The target was a LytTR family transcriptional regulator from Bacillaceae, or possibly one domain of it, and the binder was a nanobody, numbered here sequentially along its chain.

Target sequence: MRATIKLEMLVDVTAENKYAMGAEIFVAGELVKVASLYVTAESGNQAIYLAIARVLEELPNEVDSVLFRSSHRQFIKRTKLRERFEVIADGKTLYFQKVRKQHIALLLADDAIKRQADCIANI

Starting nanobody: QVQLVESGGGLVQPGGSLRLSCAASRSISSAFKVGWYRQAPGKERESVASHFSSGTILYADSVKGRFTISRDNAKNTVYLQMNSLKPEDTAVYYCTTLSLAEKRSSWGQGTQVTVSS

Backbone model:
């Protein structure tokens, strides 16, 4: 079973070490969850790592293949991403794709900045 | 959980217009998104129009320029004005809200729109 994750990041410019992550979580082609995450991290790359770990926790056990799509430039370096995430993949095959900015995921990230809190919602 | 009731569907000729209404059982002003989805027979459900709490409005490419989402805060109602209707707009239309505070979406029962000669 395949999941696709649309993932975007914003920096909270009003606070040090605060990042916001928005995610749309698709399983078998259907949107099943959204995430609006407010993350303390030392860098944008660390914030993305934490968000991916959090999103992987939300996937059904039947998912064995996950495609992450993001406009973030880290997604150009796919080999480094696969190595970094190998431990938390827990036997899942992870794919990464650099894409253009994804509006809804950006709105979810913006919501996290406004709330200064995490939220994961079922569709 | 908010309850949503759609109305305004029906049979209309190509080029015609319909206005769908969605009455919510309580305020939806704080919802992250209110919107309309549709599902045609044998097809997957698709987003038609979304109004986000930020004020952003998004439309499916197939309906841009023909459909307008709006809301009436006093009546706690969301609308979809559908103009220049085509046979491919034939579907069941669902009103939906996504509340991050409640960590869930809510869906209405749907209203049928049929565009046919």
């Amino acid at each position: 079973m395949r999941a696709t994750i649309k993932l975007e990041m914003l920096v909270d410019v009003t606070a040090e070490n605060k990042y916001a992550m928005g995610a749309e979580i698709f399983v078998a082609g259907e949107l099943v969850k959204v995430a609006s995450l407010y993350v303390t991290a030392e860098s944008g790359n660390q914030a993305i790592y934490l968000a991916i770990a959090r999103v992987l926790e939300e996937l059904p056990n039947e998912v064995d293949s996950v495609l992450f799509r993001s406009s973030h430039r880290q997604f150009i370096k796919r080999t480094k991403l696969r190595e970094r995430f190998e431990v938390i993949a827990d036997g899942k095959t992870l794919y990464f794709q650099k894409v253009r900015k994804q509006h809804i995921a950006l709105l979810l990230a913006d919501d996290a900045i406004k709330r200064q809190a995490d939220c994961i919602a079922n569709i | 959980q908010v309850q949503l009731v759609e109305s305004g569907g029906g049979l209309v000729q190509p080029g015609g217009s319909l206005r769908l209404s969605c009455a919510a059982s309580r305020s939806i002003s704080s919802a992250f998104k209110v919107g309309w989805y549709r599902q045609a027979p044998g097809k997957e459900r698709e987003s038609v129009a979304s109004h986000f709490s930020s004020g952003t409005i998004l439309y499916a490419d197939s309906v841009k320029g023909r459909f307008t989402i709006s809301r009436d805060n006093a009546k706690n109602t969301v609308y979809l004005q559908m103009n220049s209707l085509k046979p491919e707009d034939t579907a069941v239309y669902y009103c939906t809200t996504l509340s991050l505070a409640e960590k869930r979406s809510s869906w209405g029962q749907g209203t049928q729109v049929t565009v046919s000669s």

The target site comprised a helical face from H103 to R115, a stretch of strand and loop from F26 to S36, and the terminal segment from C119 to I123. All structures were modelled, and their effects on binding were computed rather than measured. Each round altered the template, meaning the best design so far. Residues below are the nanobody's unless assigned to the target.

The first round made L100M in CDR3, whose original contacts were unknown because the starting design could not be placed reliably. The change was predicted to improve binding and was kept. M100 lay against target V34, L108, D111, C119 and A121, suggesting that its flexible chain suited the largely nonpolar surface between helix and strands.

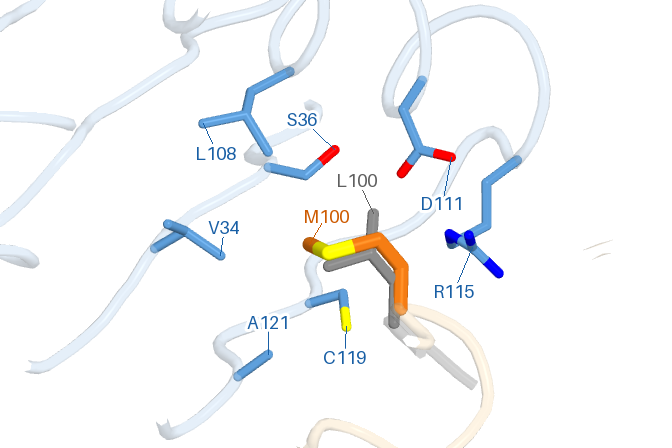
L100M near target V34, L108 and C119, with the old side chain gray, the new one orange and target residues blue. Only one of the repeated predictions is pictured each time, with dashes for its possible hydrogen bonds; the text goes by what most predictions agree on, which may be fewer bonds.

Round 2 applied K33A to a CDR1 lysine with no consistent target contact. Predicted affinity went up, and the variant became the template. Alanine made no consistent contact either, leaving the gain unexplained.

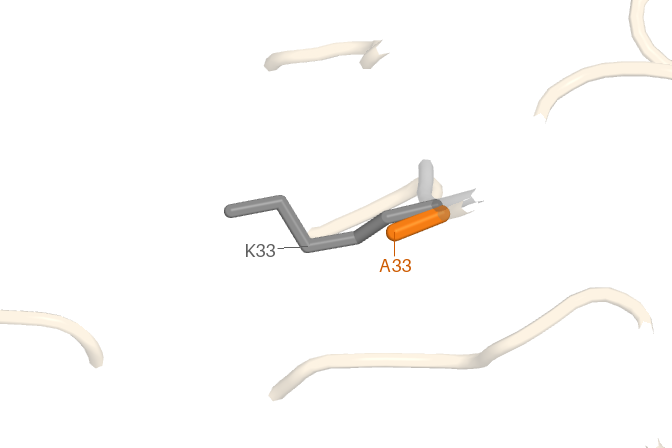
K33A, with no target residue close enough to draw.

Round 3 introduced S105F in CDR3, where serine touched target I123 and formed a backbone hydrogen bond with target N122. According to the prediction, the variant bound worse than the template. Phenylalanine still met target I123, but positions 103 and 105 both lost their backbone bonds to target N122, perhaps because the ring displaced the loop.

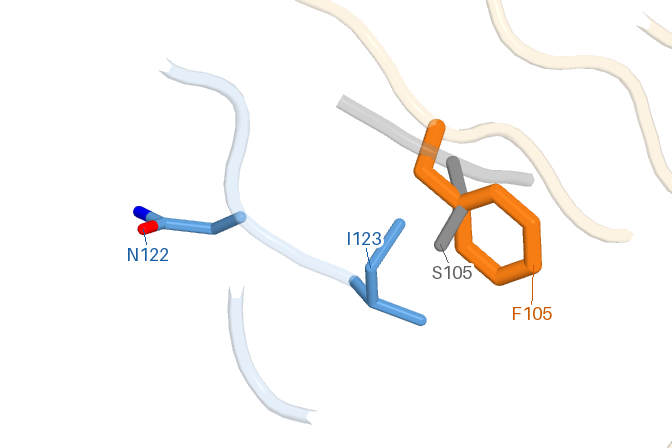
S105F beside target N122 and I123.

In round 4, F32A replaced a CDR1 ring resting on target L107, L108 and D111. The modelled result was a far worse binder. No reliable pose remained, suggesting that the ring anchored the nanobody to the helix.

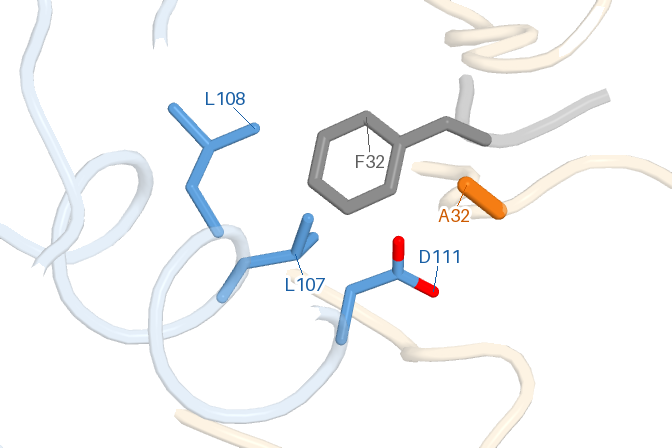
F32A beside target L107, L108 and D111.

Round 5 combined L58T/K103L/S105F. L58 in CDR2 touched target I104, K103 touched target C119 and A121, and both K103 and S105 paired with the backbone of target N122. The likely outcome was much worse binding. The complex could not be modelled with confidence, and although S105F had been unfavorable alone, the changes' separate shares were unknown.

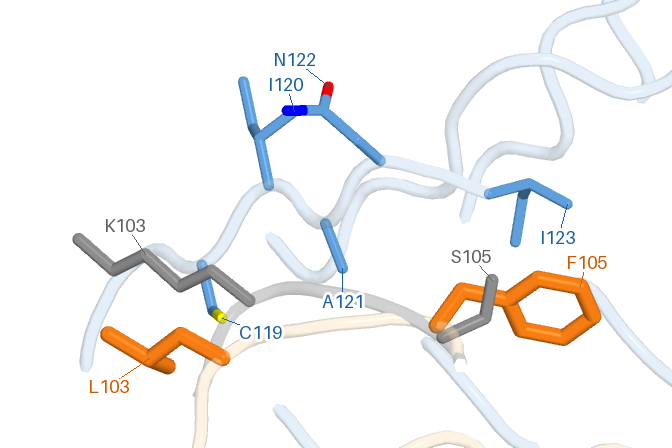
K103L/S105F laid onto the template's pose, near target C119 to I123.

Round 6 tried F32I at the ring contacting target L107, L108 and D111. Checked in silico, it looked like a large downgrade. The pose became uncertain, so hydrophobicity alone apparently could not replace the flat ring.

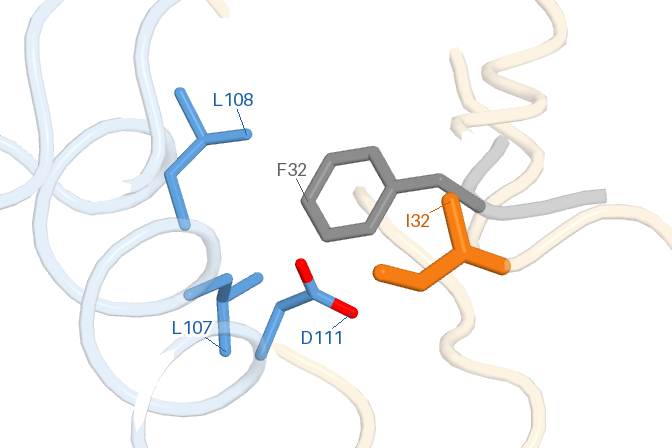
F32I near target L107, L108 and D111.

Round 7 made S105I, at the serine adjoining target N122 and I123. Binding was expected to improve, and the change was carried forward. Isoleucine kept the backbone bond while packing against target K33, A121, N122 and I123, and framework E44 and R45 reached target G29. A β-branched side chain favors an extended backbone, which may have let it add packing without upsetting the strand pairing.

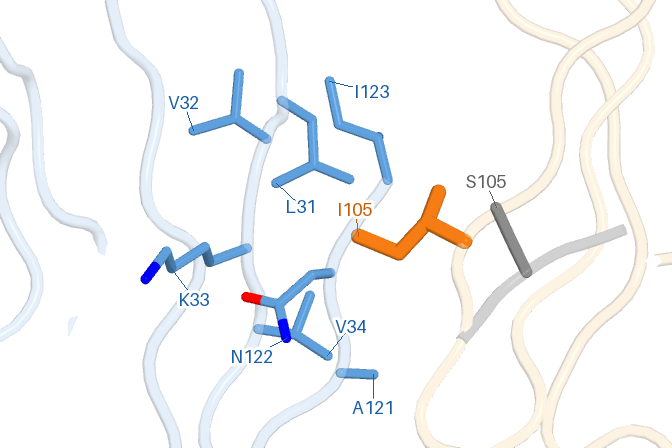
S105I among target L31 to V34 and A121 to I123.

Round 8 applied L58K to the leucine now touching target H103 and I104. Computed affinity fell sharply. No dependable pose emerged, plausibly because a charge was poorly accommodated against target I104.

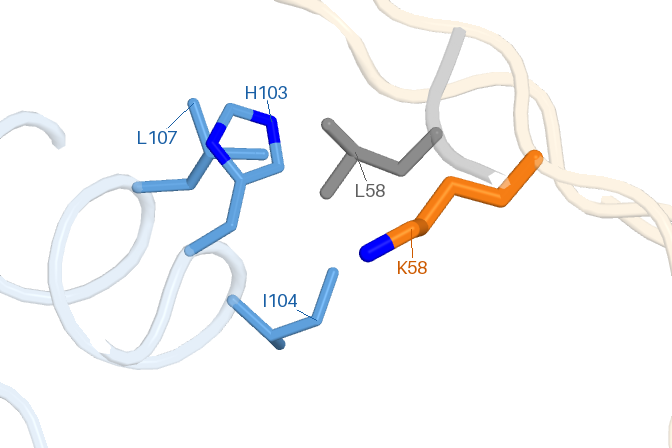
L58K beside target H103, I104 and L107.

Round 9 combined L58I/M100H/K103E. L58 met target H103 and I104, M100 met target V34, L108 and C119, and K103 lay along target C119 and N122. The variant was predicted to bind far worse than the template. It had no reliable placement, and the loss could not be traced to any one of these interface positions.

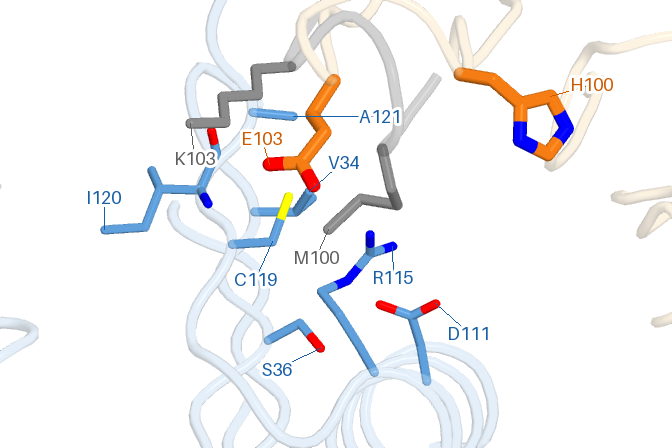
M100H/K103E laid onto the template's pose, near target V34, D111, R115 and C119.

Round 10 repeated F32I on the newer template, where the ring still touched target L107, L108 and D111. The prediction was a much poorer binder. The pose was again unresolved, so the added packing at 105 apparently could not compensate.

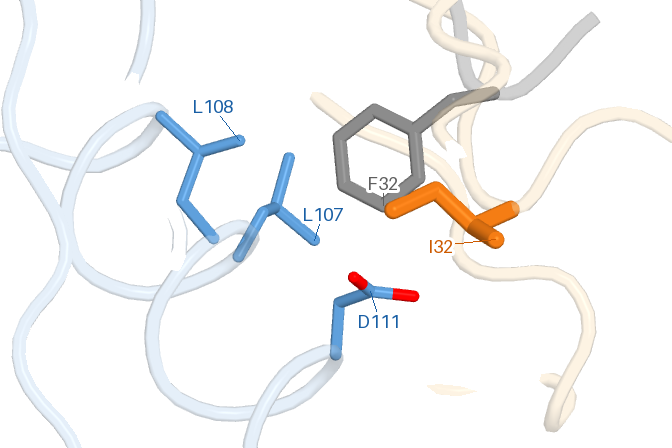
F32I on the newer template, beside target L107, L108 and D111.

Round 11 made S30G/S54D/S99D, one change in each CDR. S30 and S54 had no consistent contacts, and S99 only grazed target A121. Better binding was the likely result, and all three were kept. D54 brushed target L107 and I105 gained target V34, but these small differences neither explained the gain nor singled out a change.

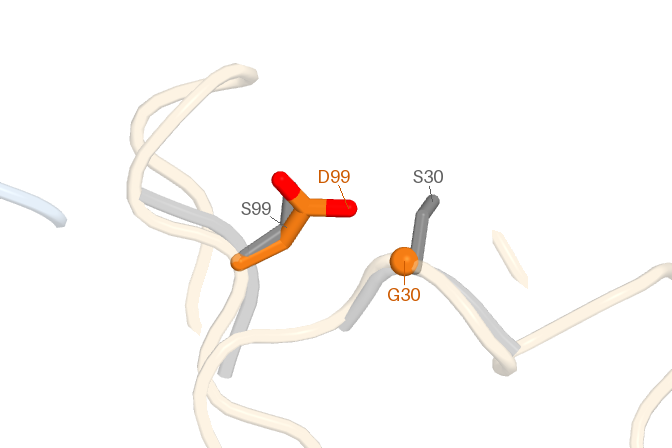
S30G and S99D, with no target residue close enough to draw.

Round 12 tested F32L against the ring's usual partners, target L107, L108 and D111. In silico, it was a substantial step down. Leucine retained both target leucines but lost target D111, and the pose shifted, bringing E44 near the like-charged target E30. The ring's shape probably helped set the nanobody's orientation.

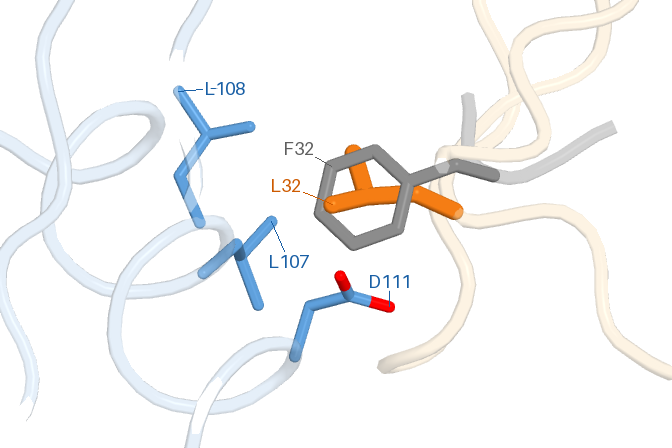
F32L against target L107, L108 and D111.

Round 13 made F52W in CDR2, where phenylalanine lay on target I104 and L107. Predicted binding was about the same, and the template stood. Tryptophan kept both contacts, while F32 lost target L107 and L108 and M100 lost target V34, so any benefit of the larger ring may have been offset nearby.

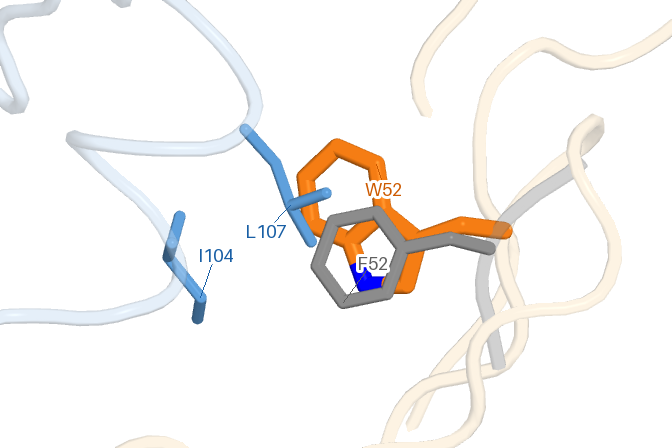
F52W beside target I104 and L107.

Round 14 combined A31V/F52V/A101E. Neither alanine had a consistent contact, while F52 touched target I104 and L107. Modelled affinity rose, and the variant became the template. V31 made no steady contact, V52 met target H103 and I104, and E101 in CDR3 formed a salt bridge with target R115. That charge pairing was a plausible contributor, though it was never isolated.

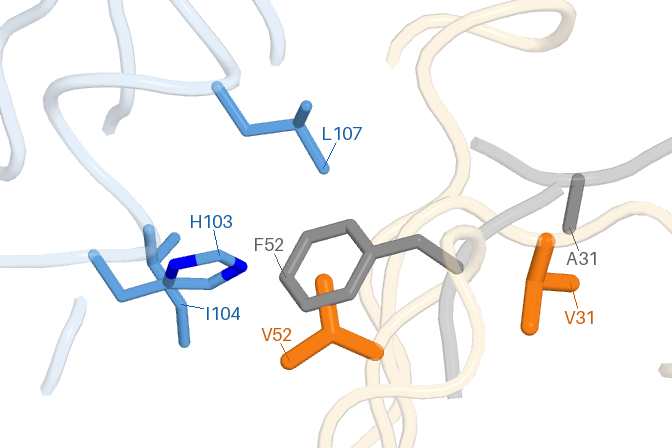
A31V and F52V, with target H103, I104 and L107.

Round 15 made F32T/T56S/I105L. F32 touched target L107 and L108, T56 in CDR2 hydrogen-bonded to target H103, and I105 spanned target L31 to K33 and A121 to I123. According to the prediction, the variant bound worse. T32 and S56 lacked steady contacts, and L105 kept only target L31 and the backbone bond to target N122. Any of these losses could have contributed.

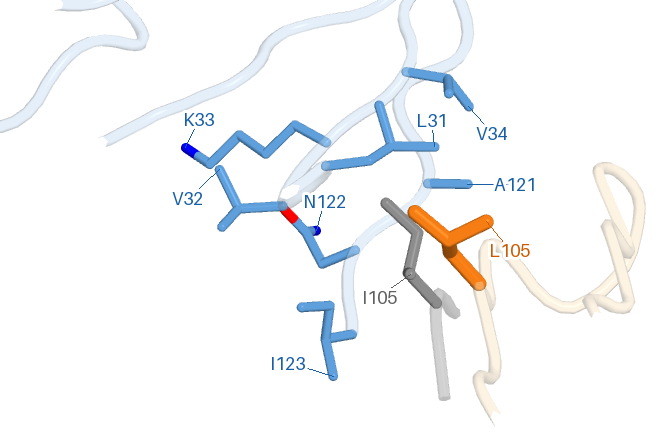
I105L among target L31 to V34 and A121 to I123.

Round 16 applied L98V to a CDR3 leucine resting on target V34. The computed result was a weaker binder. Valine only skimmed target L31 and V34, probably being too short, and V52 moved from target H103 and I104 to target L107.

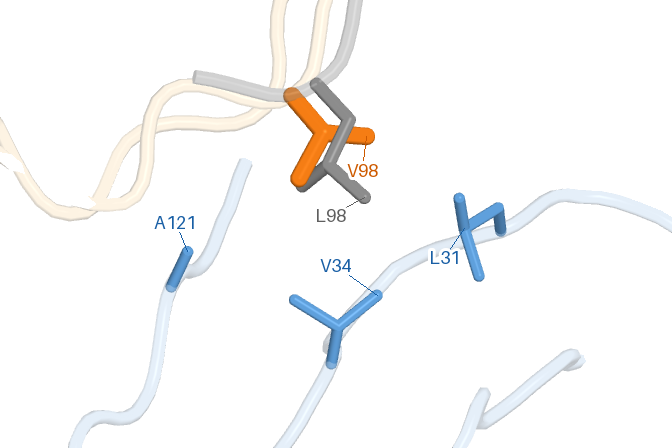
L98V near target L31, V34 and A121.

Round 17 tried F32Y at the ring on target L107 and L108. Far worse binding was expected. Tyrosine hydrogen-bonded to the backbone of target L107 and touched target D111, but lost target L108, and the framework contacts rearranged. Accommodating the hydroxyl may have pulled the ring from its nonpolar seat.

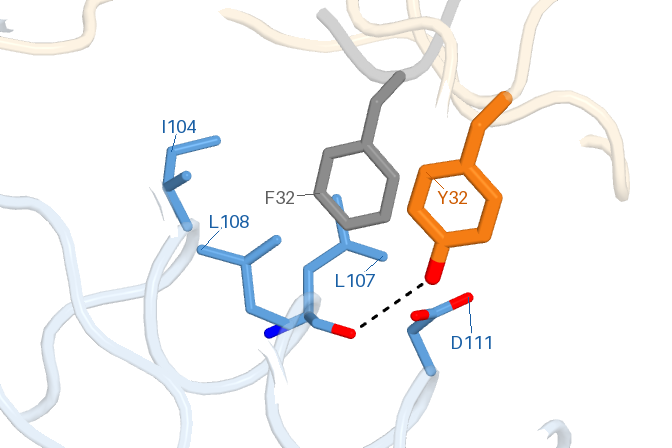
F32Y beside target I104, L107, L108 and D111.

Round 18 made D54K, where aspartate hydrogen-bonded to target H103 and touched target L107. Checked in silico, it looked like a downgrade. Lysine lost both contacts and approached target K114, so the missing bond and charge repulsion were likely causes.

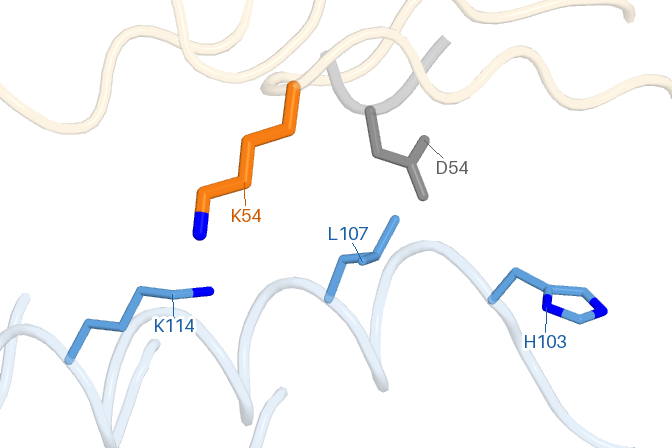
D54K near target H103, L107 and K114.

Round 19 applied I105Y to the isoleucine lying between target L31 to K33 and A121 to I123. The change was predicted to worsen binding greatly. No trustworthy pose remained, which, together with S105F, suggested that aromatic rings fitted poorly here.

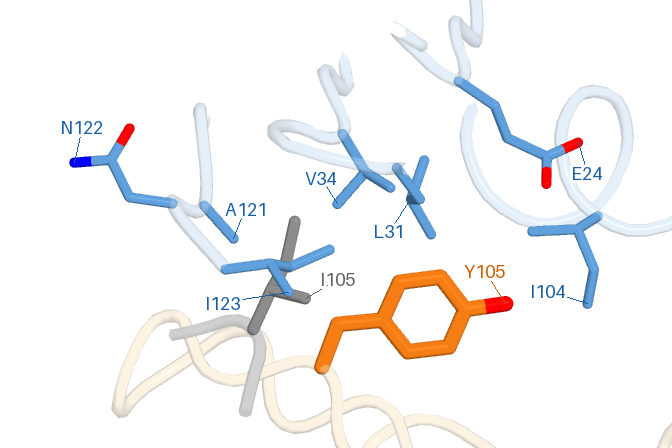
I105Y near target E24, L31, V34 and A121 to I123.

The best design was therefore that of round 14, carrying S30G/A31V/K33A/F52V/S54D/S99D/L100M/A101E/S105I. It had a confidently modelled interface and was predicted to bind far better than the start.

Final nanobody: QVQLVESGGGLVQPGGSLRLSCAASRSISGVFAVGWYRQAPGKERESVASHVSDGTILYADSVKGRFTISRDNAKNTVYLQMNSLKPEDTAVYYCTTLDMEEKRISWGQGTQVTVSS

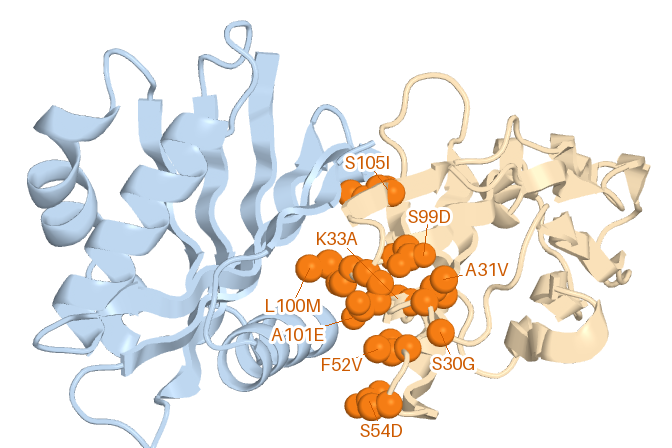
The final complex, with the target pale blue, the nanobody pale orange and side chains differing from the start as orange spheres.

Overall, the predictions favored a binder that covered the helix with nonpolar side chains and paired CDR3 with the target's terminal strand. Phenylalanine was preferred at 32, on target L107 and L108, over every smaller residue tried and over tyrosine. Isoleucine suited 105, where it packed between the strands and joined K103 in backbone bonding to target N122. Methionine at 100 and leucine at 98 covered target V34, and leucine at 58 covered target I104, while position 52 accepted nonpolar side chains of quite different sizes. Framework Y37, E44, R45 and W107 extended the interface across target F26 to L31.

Among polar contacts, the favored design placed D54 and T56 at target H103 and E101 opposite target R115, though the acidic residues were introduced only alongside other changes. The predictions argued against replacing F32, putting an aromatic ring at 105, shortening L98, or placing lysine at 54 or 58.